# Mutating a minibinder against a CoA-binding domain-containing protein from Agaricales

Target sequence: MTVTTSAMEKQEKFLASPFFAVVGVSNDESKWASKVLKWYKDRHLPVTPVHAREKEIQGMRTVRSISDLPNPSQTSISIITAPYVTLSILKQAKGLNVPAIWLQPGSEDELVIKYITENSLSDRVLYGGPCILKEGPRIVNQQLFEETYKHWAM

Starting binder: NKLLPELMRVFKEILEFMENNPDSEEDEEELEDKAARLLRIMLKMMKMMSPEKRKRGKKSMKRIANMIREVAKNSGGASEELEELMEELLQ

Modelled complex:
């Protein structure tokens, strides 16, 4: 039996990333994606909203695509888009060697999942239901606990 | 150095509390007491730090304050005492 990366391990790896981006967000605060971006902002995690046209979302400067991120290979991406858009983003992310990707509920369909499995992305992509708003706080708080020990022990 | 073990113990208690029972009035008072104790220990330790170490720790202090505000939001918001402690910490 090959050892596969558990969902918890993928969530921990994702949230340990030095930089984050959110794709699918707009200035409509009622939308799911806006709540995800605010979740990052409220925790002071280094996050960039991705939007093709808006220059600023929630007081943060945007980039037009994930290829415009300063360090794509060090940036892990939350995706909240319709599945056909998700597929396009995954193709770009693969080419940019994005280290971890979190698909929020509703962002994938059978074609997206097929792409993930056929392109050896299963270890880097969270899909199938986990929500960062539900799963993320505990992991981030544990990381903060560990960081606090390291910093204040010195 | 005795403050660091106590800091980490109280921090762990808060994390465990958040995972188990966030919703009762008794839980709210207990959480308030733990949060206030955490902040007081942090303030005491911060005042013993060099300016350089304080600057390096500012990000983690902001994140801890935000964690406390998030938890307090579920119980009607942070008390005047907690807000005063957080403000002093982040000066």
């Amino acid at each position: 039996m090959t050892v596969t990366t558990s969902a918890m391990e993928k969530q921990e790896k994702f949230l340990a990333s030095p930089f984050f981006a959110v794709v699918g967000v707009s200035n409509d605060e009622s939308k799911w994606a806006s709540k995800v971006l605010k979740w990052y902002k409220d925790r002071h995690l280094p996050v960039t909203p991705v939007h093709a046209r808006e220059k600023e979302i929630q007081g943060m400067r945007t980039v037009r695509s994930i290829s415009d991120l300063p360090n794509p290979s060090q940036t892990s991406i939350s995706i909240i888009t319709a599945p056909y858009v998700t597929l396009s983003i995954l193709k770009q992310a693969k080419g940019l060697n994005v280290p971890a990707i979190w698909l929020q509920p509703g962002s994938e369909d059978e074609l997206v999942i097929k792409y993930i499995t056929e392109n050896s992305l299963s270890d880097r992509v969270l899909y199938g239901g986990p929500c960062i708003l539900k799963e993320g706080p505990r992991i981030v708080n544990q990381q903060l606990f560990e960081e606090t020990y390291k910093h204040w022990a010195m | 150095n005795k403050l660091l073990p106590e800091l980490m113990r109280v921090f762990k208690e808060i994390l465990e509390f958040m995972e188990n029972n966030p919703d009762s009035e008794e839980d709210e008072e207990e959480l308030e007491d733990k949060a206030a104790r955490l902040l007081r220990i942090m303030l005491k330790m911060m005042k013993m730090m060099s300016p350089e170490k304080r600057k390096r720790g500012k990000k983690s202090m902001k994140r801890i304050a935000n964690m406390i505000r998030e938890v307090a939001k579920n119980s009607g918001g942070a008390s005047e005492e907690l807000e005063e402690l957080m403000e002093e910490l982040l000066q």

All structures and mutation effects described here were predicted by computation, not measured.

## The target's C-terminal helix

With E28K and S60L, the binder was predicted to bind more avidly than the starting design. Binder position 28, in helix 2, had no stable target contact before or after. In helix 3, S60 had only grazed target L144 and W152, whereas the larger leucine packed against target E147 and H151. That made S60L the likelier contributor, although the mutations were not separated. Both were kept in the reference, the best design so far, on which each new variant was built and against which it was judged.

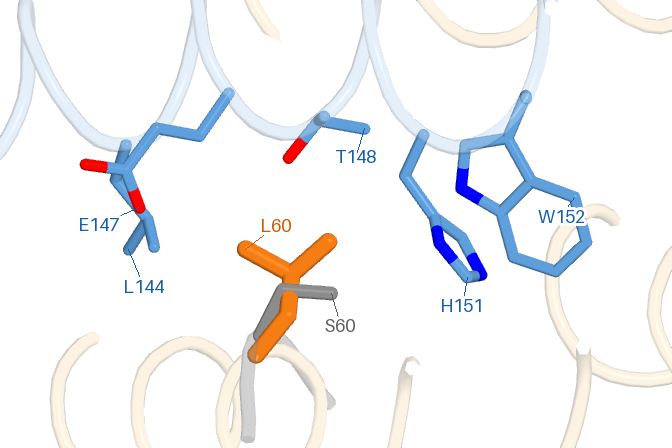
S60L, with the old side chain in gray, the new one in orange, and target L144, E147, T148, H151 and W152 in blue. The close-ups each come from a single predicted structure, whose polar contacts are dashed; the discussion ignores those that don't recur across predictions.

Following L15H and G57Q, predicted binding was greatly reduced, and neither was kept. In binder helix 1, L15 had rested against target N141 and F145, but histidine lay against target R138 instead. Binder Q57 gained a hydrogen bond to target W152, where glycine had only brushed target H151. Losing the nonpolar cover on F145 was a plausible cost, though either mutation could have been responsible.

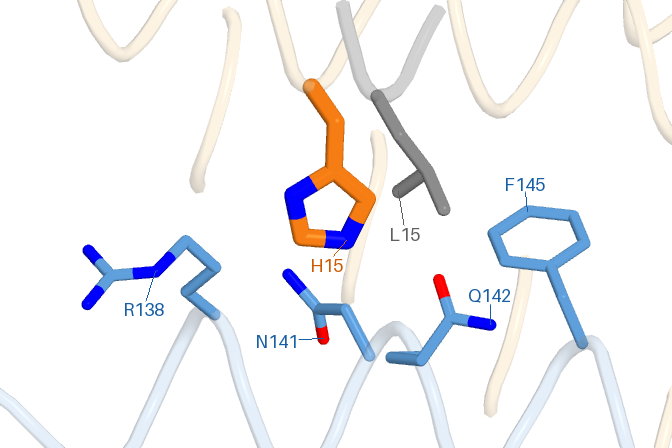
L15H beside target R138, N141, Q142 and F145.

The F11M and K53P variant's modelled grip on the target was looser than before, so the reference stood. Binder M11 touched the same target residues as F11 had: L144, F145 and T148. In helix 3, proline gave up the hydrogen bonds from K53 to the backbone of target H151 and M154. Either those lost bonds or the replacement of a rigid ring by a flexible chain could explain the decline.

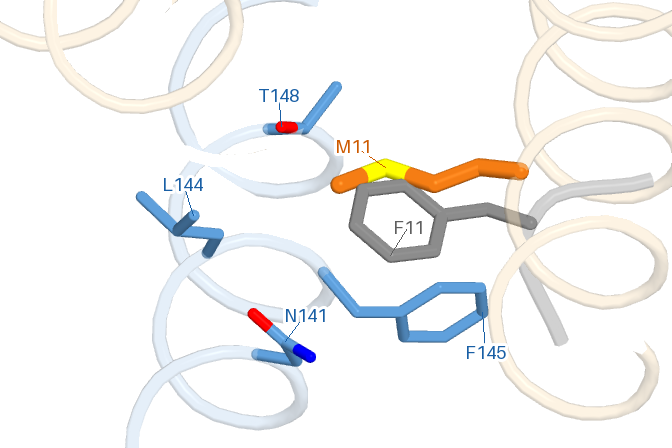
F11M with target N141, L144, F145 and T148.

Here is what E19S, M49L and M67I did to the binder: they sharply lowered its predicted affinity, and were discarded. Binder position 19 lost contact with target R138, loop position 49 kept target W152 but lost H151, and position 67 kept target L144 but lost N141. Each new side chain had a shorter reach, which may have thinned the packing along the target helix.

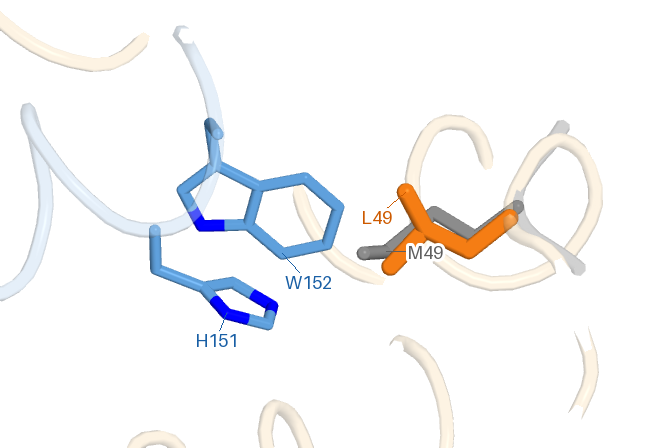
M49L near target H151 and W152, with the old binder laid onto the new pose.

## The patch around target D42, R43 and N141

Where N66A was made, the binder's predicted affinity climbed steeply, and this variant became the reference. N66, in binder helix 3, had formed a hydrogen bond to the backbone of target D42, while alanine only skimmed target D42, R43 and H44. The contacts alone did not explain the gain. Alanine favors helices and has no polar side chain to strip of water, advantages that may have outweighed the lost bond.

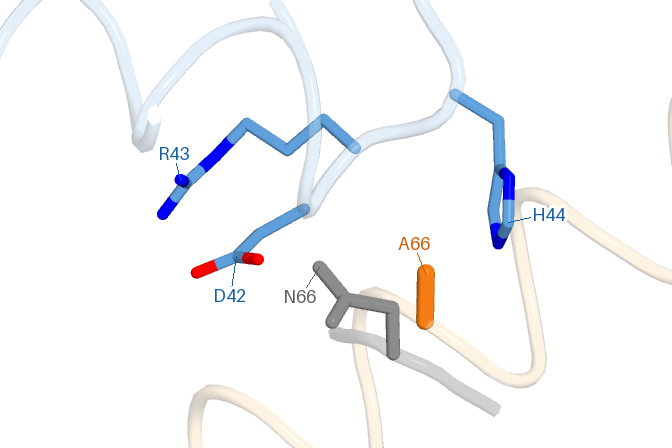
N66A next to target D42, R43 and H44.

With E19D and M67K, the binder was expected to bind far less avidly, and the pair was dropped. The shorter D19 no longer reached target R138, despite keeping its negative charge. Binder K67 still lay against target L144, but formed a hydrogen bond to target N141 where methionine had packed. Placing a charge beside that leucine may have cost more than the bond returned, although the two mutations' shares were unknown.

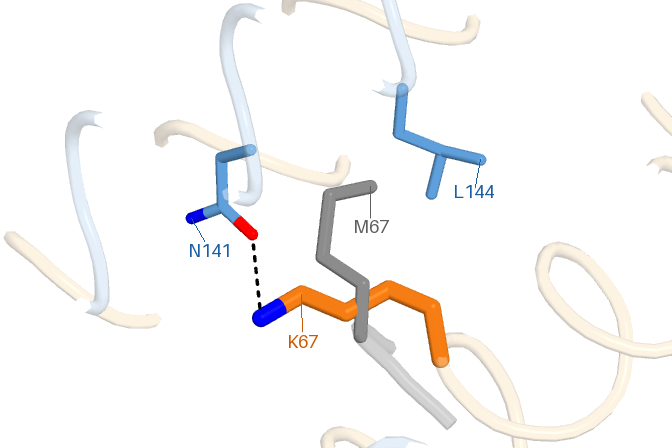
M67K alongside target N141 and L144.

## The face around target L144 and F145, and its polar rim

Following F11W, computed binding was reduced, so phenylalanine stayed. Tryptophan met the same target residues, L144, F145 and T148, while contacts shifted elsewhere, including the loss of binder M49's packing against target H151. The larger ring may have nudged the helices out of a fit that suited phenylalanine.

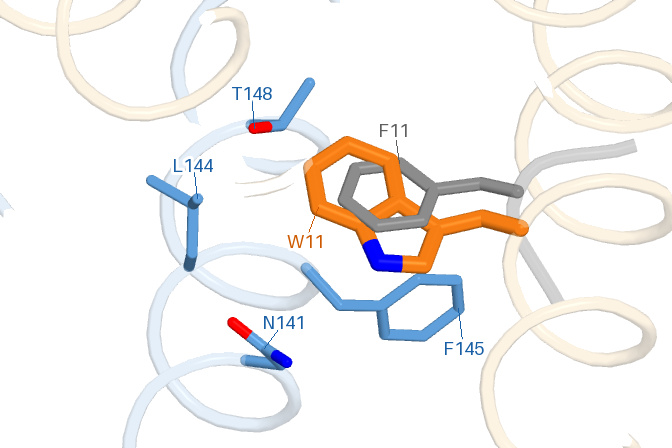
F11W among target N141, L144, F145 and T148.

The L4V, F11Y and R63L variant's predicted grip was much looser than the reference's, and it was set aside. Binder V4 lost leucine's contact with target Y149. Y11 kept the ring's packing and added hydrogen bonds to the backbone of target N141 and F145. Binder L63 packed against target H44 and L144 but could not replace arginine's salt bridge to target E147. The added bonds did not rescue the combination, and no single mutation could be blamed.

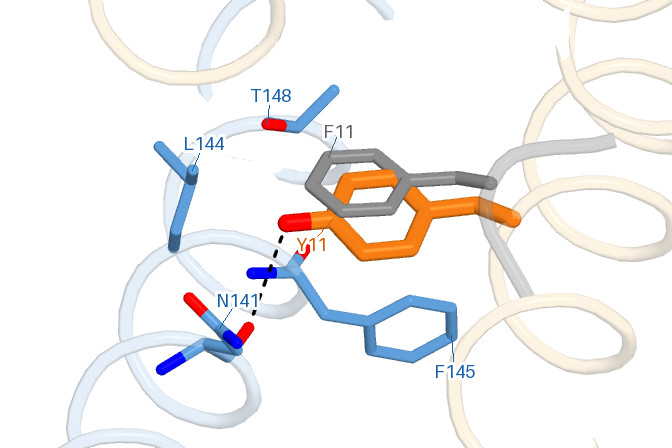
F11Y with target N141, L144, F145 and T148.

Here is what I64V and E70R did: they left predicted affinity about unchanged, and were not carried forward. Binder V64 settled against target L144, which isoleucine had touched only lightly. Binder E70 had formed a salt bridge with target R43 while sitting near the like-charged target D42. Arginine formed a hydrogen bond to the D42 backbone but brought its positive charge close to R43. Either charge thus had an unfavorable neighbor, which may explain the even result.

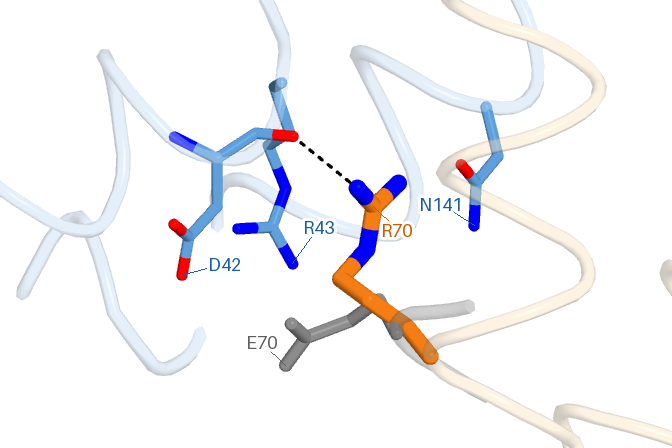
E70R near target D42, R43 and N141.

## Target W152 and the helix leading to it

Where L7E and M45Y were made, modelled affinity fell a long way, and the reference was retained. Binder L7 had packed against target W152, but glutamate made no lasting contact, and binder L4 also came away from target Y149, W152 and A153. Y45, in helix 2, touched W152 as methionine had. A charge in this nonpolar cluster may have dislodged the start of helix 1, though tyrosine's bulk could also have done so.

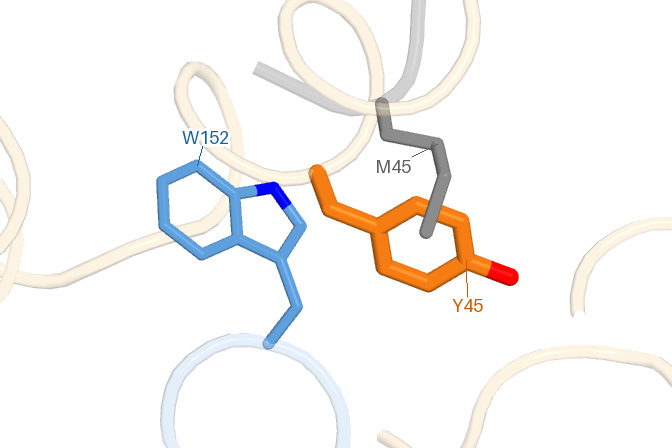
M45Y beside target W152.

With L4V, M42L and A66R, the binder was predicted to bind much less avidly, and none was kept. Valine retained target W152 but lost Y149 and A153, while binder position 42 touched W152 either way. Binder R66 leaned on target D42 and formed a hydrogen bond to its backbone, as asparagine once had. Both the shortened position 4 and the return of a polar residue at 66 were plausible costs.

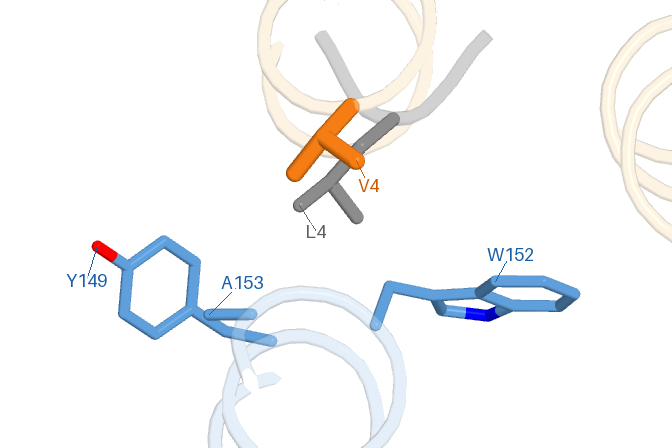
L4V with target Y149, W152 and A153.

Following L60A, predicted binding was reduced, so leucine remained. Alanine lost the packing against target E147 and H151 and scarcely reached target L144 and T148. This lone mutation supported the idea that leucine at binder position 60 filled useful space between the helices.

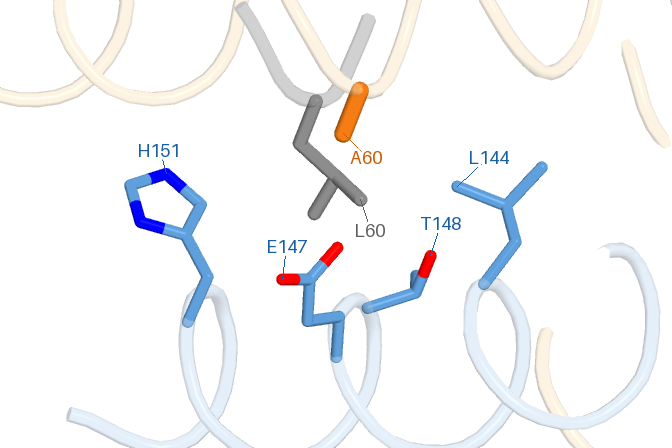
L60A facing target L144, E147, T148 and H151.

The L15D variant's computed grip was far looser than before, and it was rejected. Aspartate gained a salt bridge to target R138 but surrendered leucine's packing against target N141 and F145. Together with the histidine variant, this suggested that nonpolar cover from binder position 15 mattered more than engaging R138.

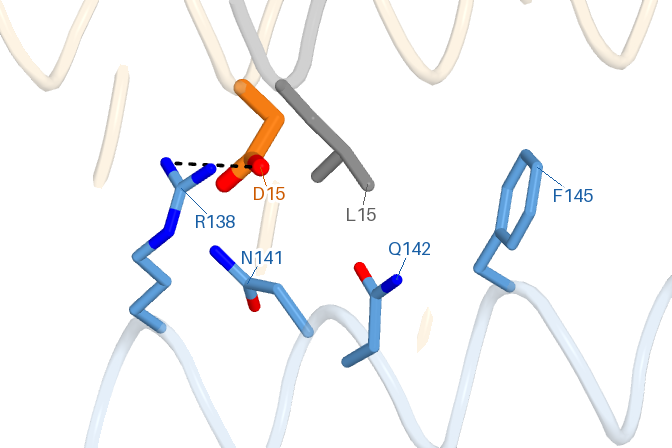
L15D near target R138, N141, Q142 and F145.

Here is what M46L did: it kept predicted affinity roughly level, and the reference was unchanged. In binder helix 2, methionine had been in marginal contact with target W152, whereas leucine packed against it. The position appeared to tolerate either nonpolar side chain.

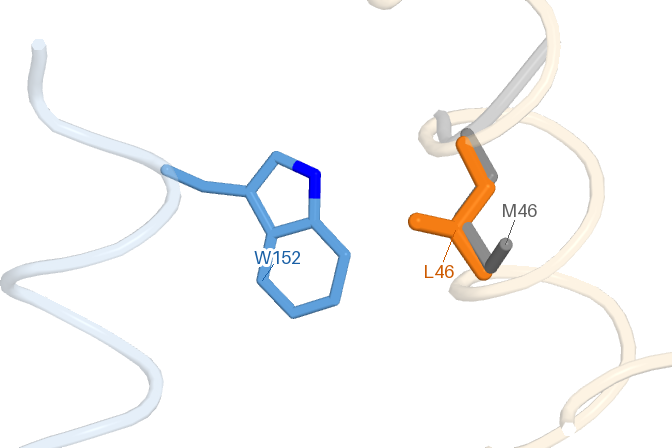
M46L next to target W152.

## Binder helix 3, from target H151 to R43

Where L60F and R63E were made, predicted affinity dropped steeply, and both were discarded. Binder L60 had packed against target E147 and H151, and R63 had touched target L144 and formed a salt bridge with E147. The variant could not be placed reliably on the target, so its contacts were unknown. Repulsion between the glutamates and crowding by phenylalanine remained only possibilities.

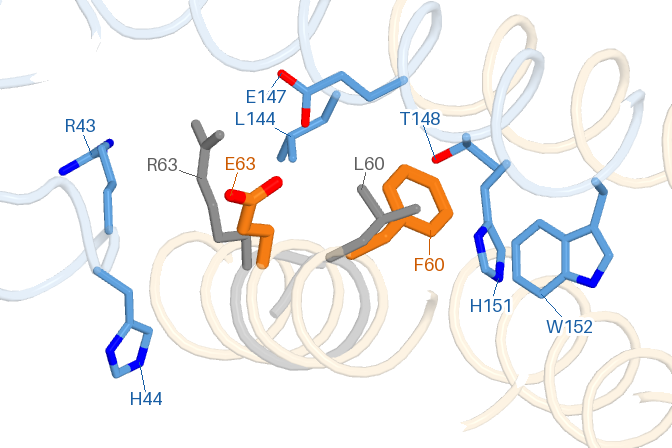
L60F and R63E, with the variant laid onto the earlier design's pose, near target residues including H44, L144, E147 and H151.

With G57S, K59R and E70Q, the binder was predicted to bind more avidly, and this variant became the reference. S57 packed against target H151 and formed a hydrogen bond to it, where glycine had hardly touched. R59 reached the backbone of target H44 with a hydrogen bond, where lysine had found no steady partner. Neutral Q70 exchanged the salt bridge with target R43 for a hydrogen bond and removed the like charge beside target D42. Any of the three could have helped.

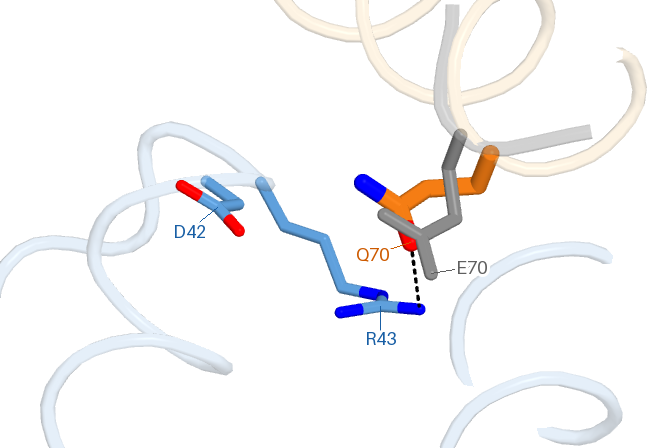
E70Q beside target D42 and R43.

## The interface as a whole

That last variant was the best overall, with far stronger predicted binding than the start. It carried E28K, G57S, K59R, S60L, N66A and E70Q.

Final binder: NKLLPELMRVFKEILEFMENNPDSEEDKEELEDKAARLLRIMLKMMKMMSPEKRKRSKRLMKRIAAMIRQVAKNSGGASEELEELMEELLQ

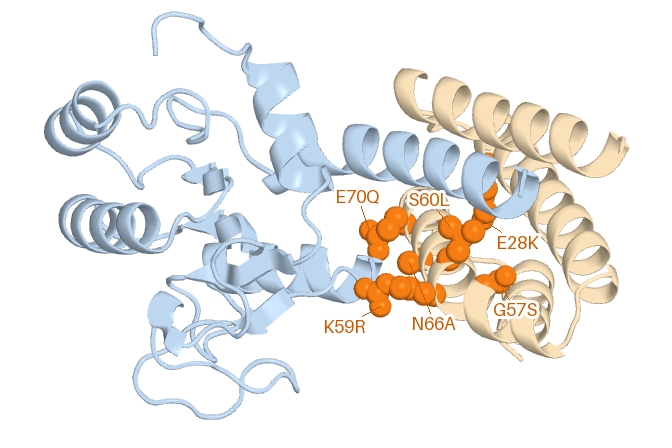
The final complex, with the target in pale blue, the binder in pale orange and side chains that differ from the start as orange spheres.

The predictions favored nonpolar cover along the target's C-terminal helix. Single mutations supported binder F11 against target L144, F145 and T148, binder L15 against target N141 and F145, and binder L60 against target E147 and H151. They also strongly favored alanine over asparagine at binder position 66, facing target D42 to H44.

Combined mutations gave less certain support for keeping binder L4 and L7 near target W152, E19 near target R138, M67 against target N141 and L144, and R63 paired with target E147. With the same caveat, the predictions favored a small polar residue at binder position 57, arginine at 59 and a neutral amide at 70. They disfavored putting charges into the nonpolar contacts, enlarging the ring at 11, shrinking the leucine at 60, and trading close packing for a new hydrogen bond or salt bridge.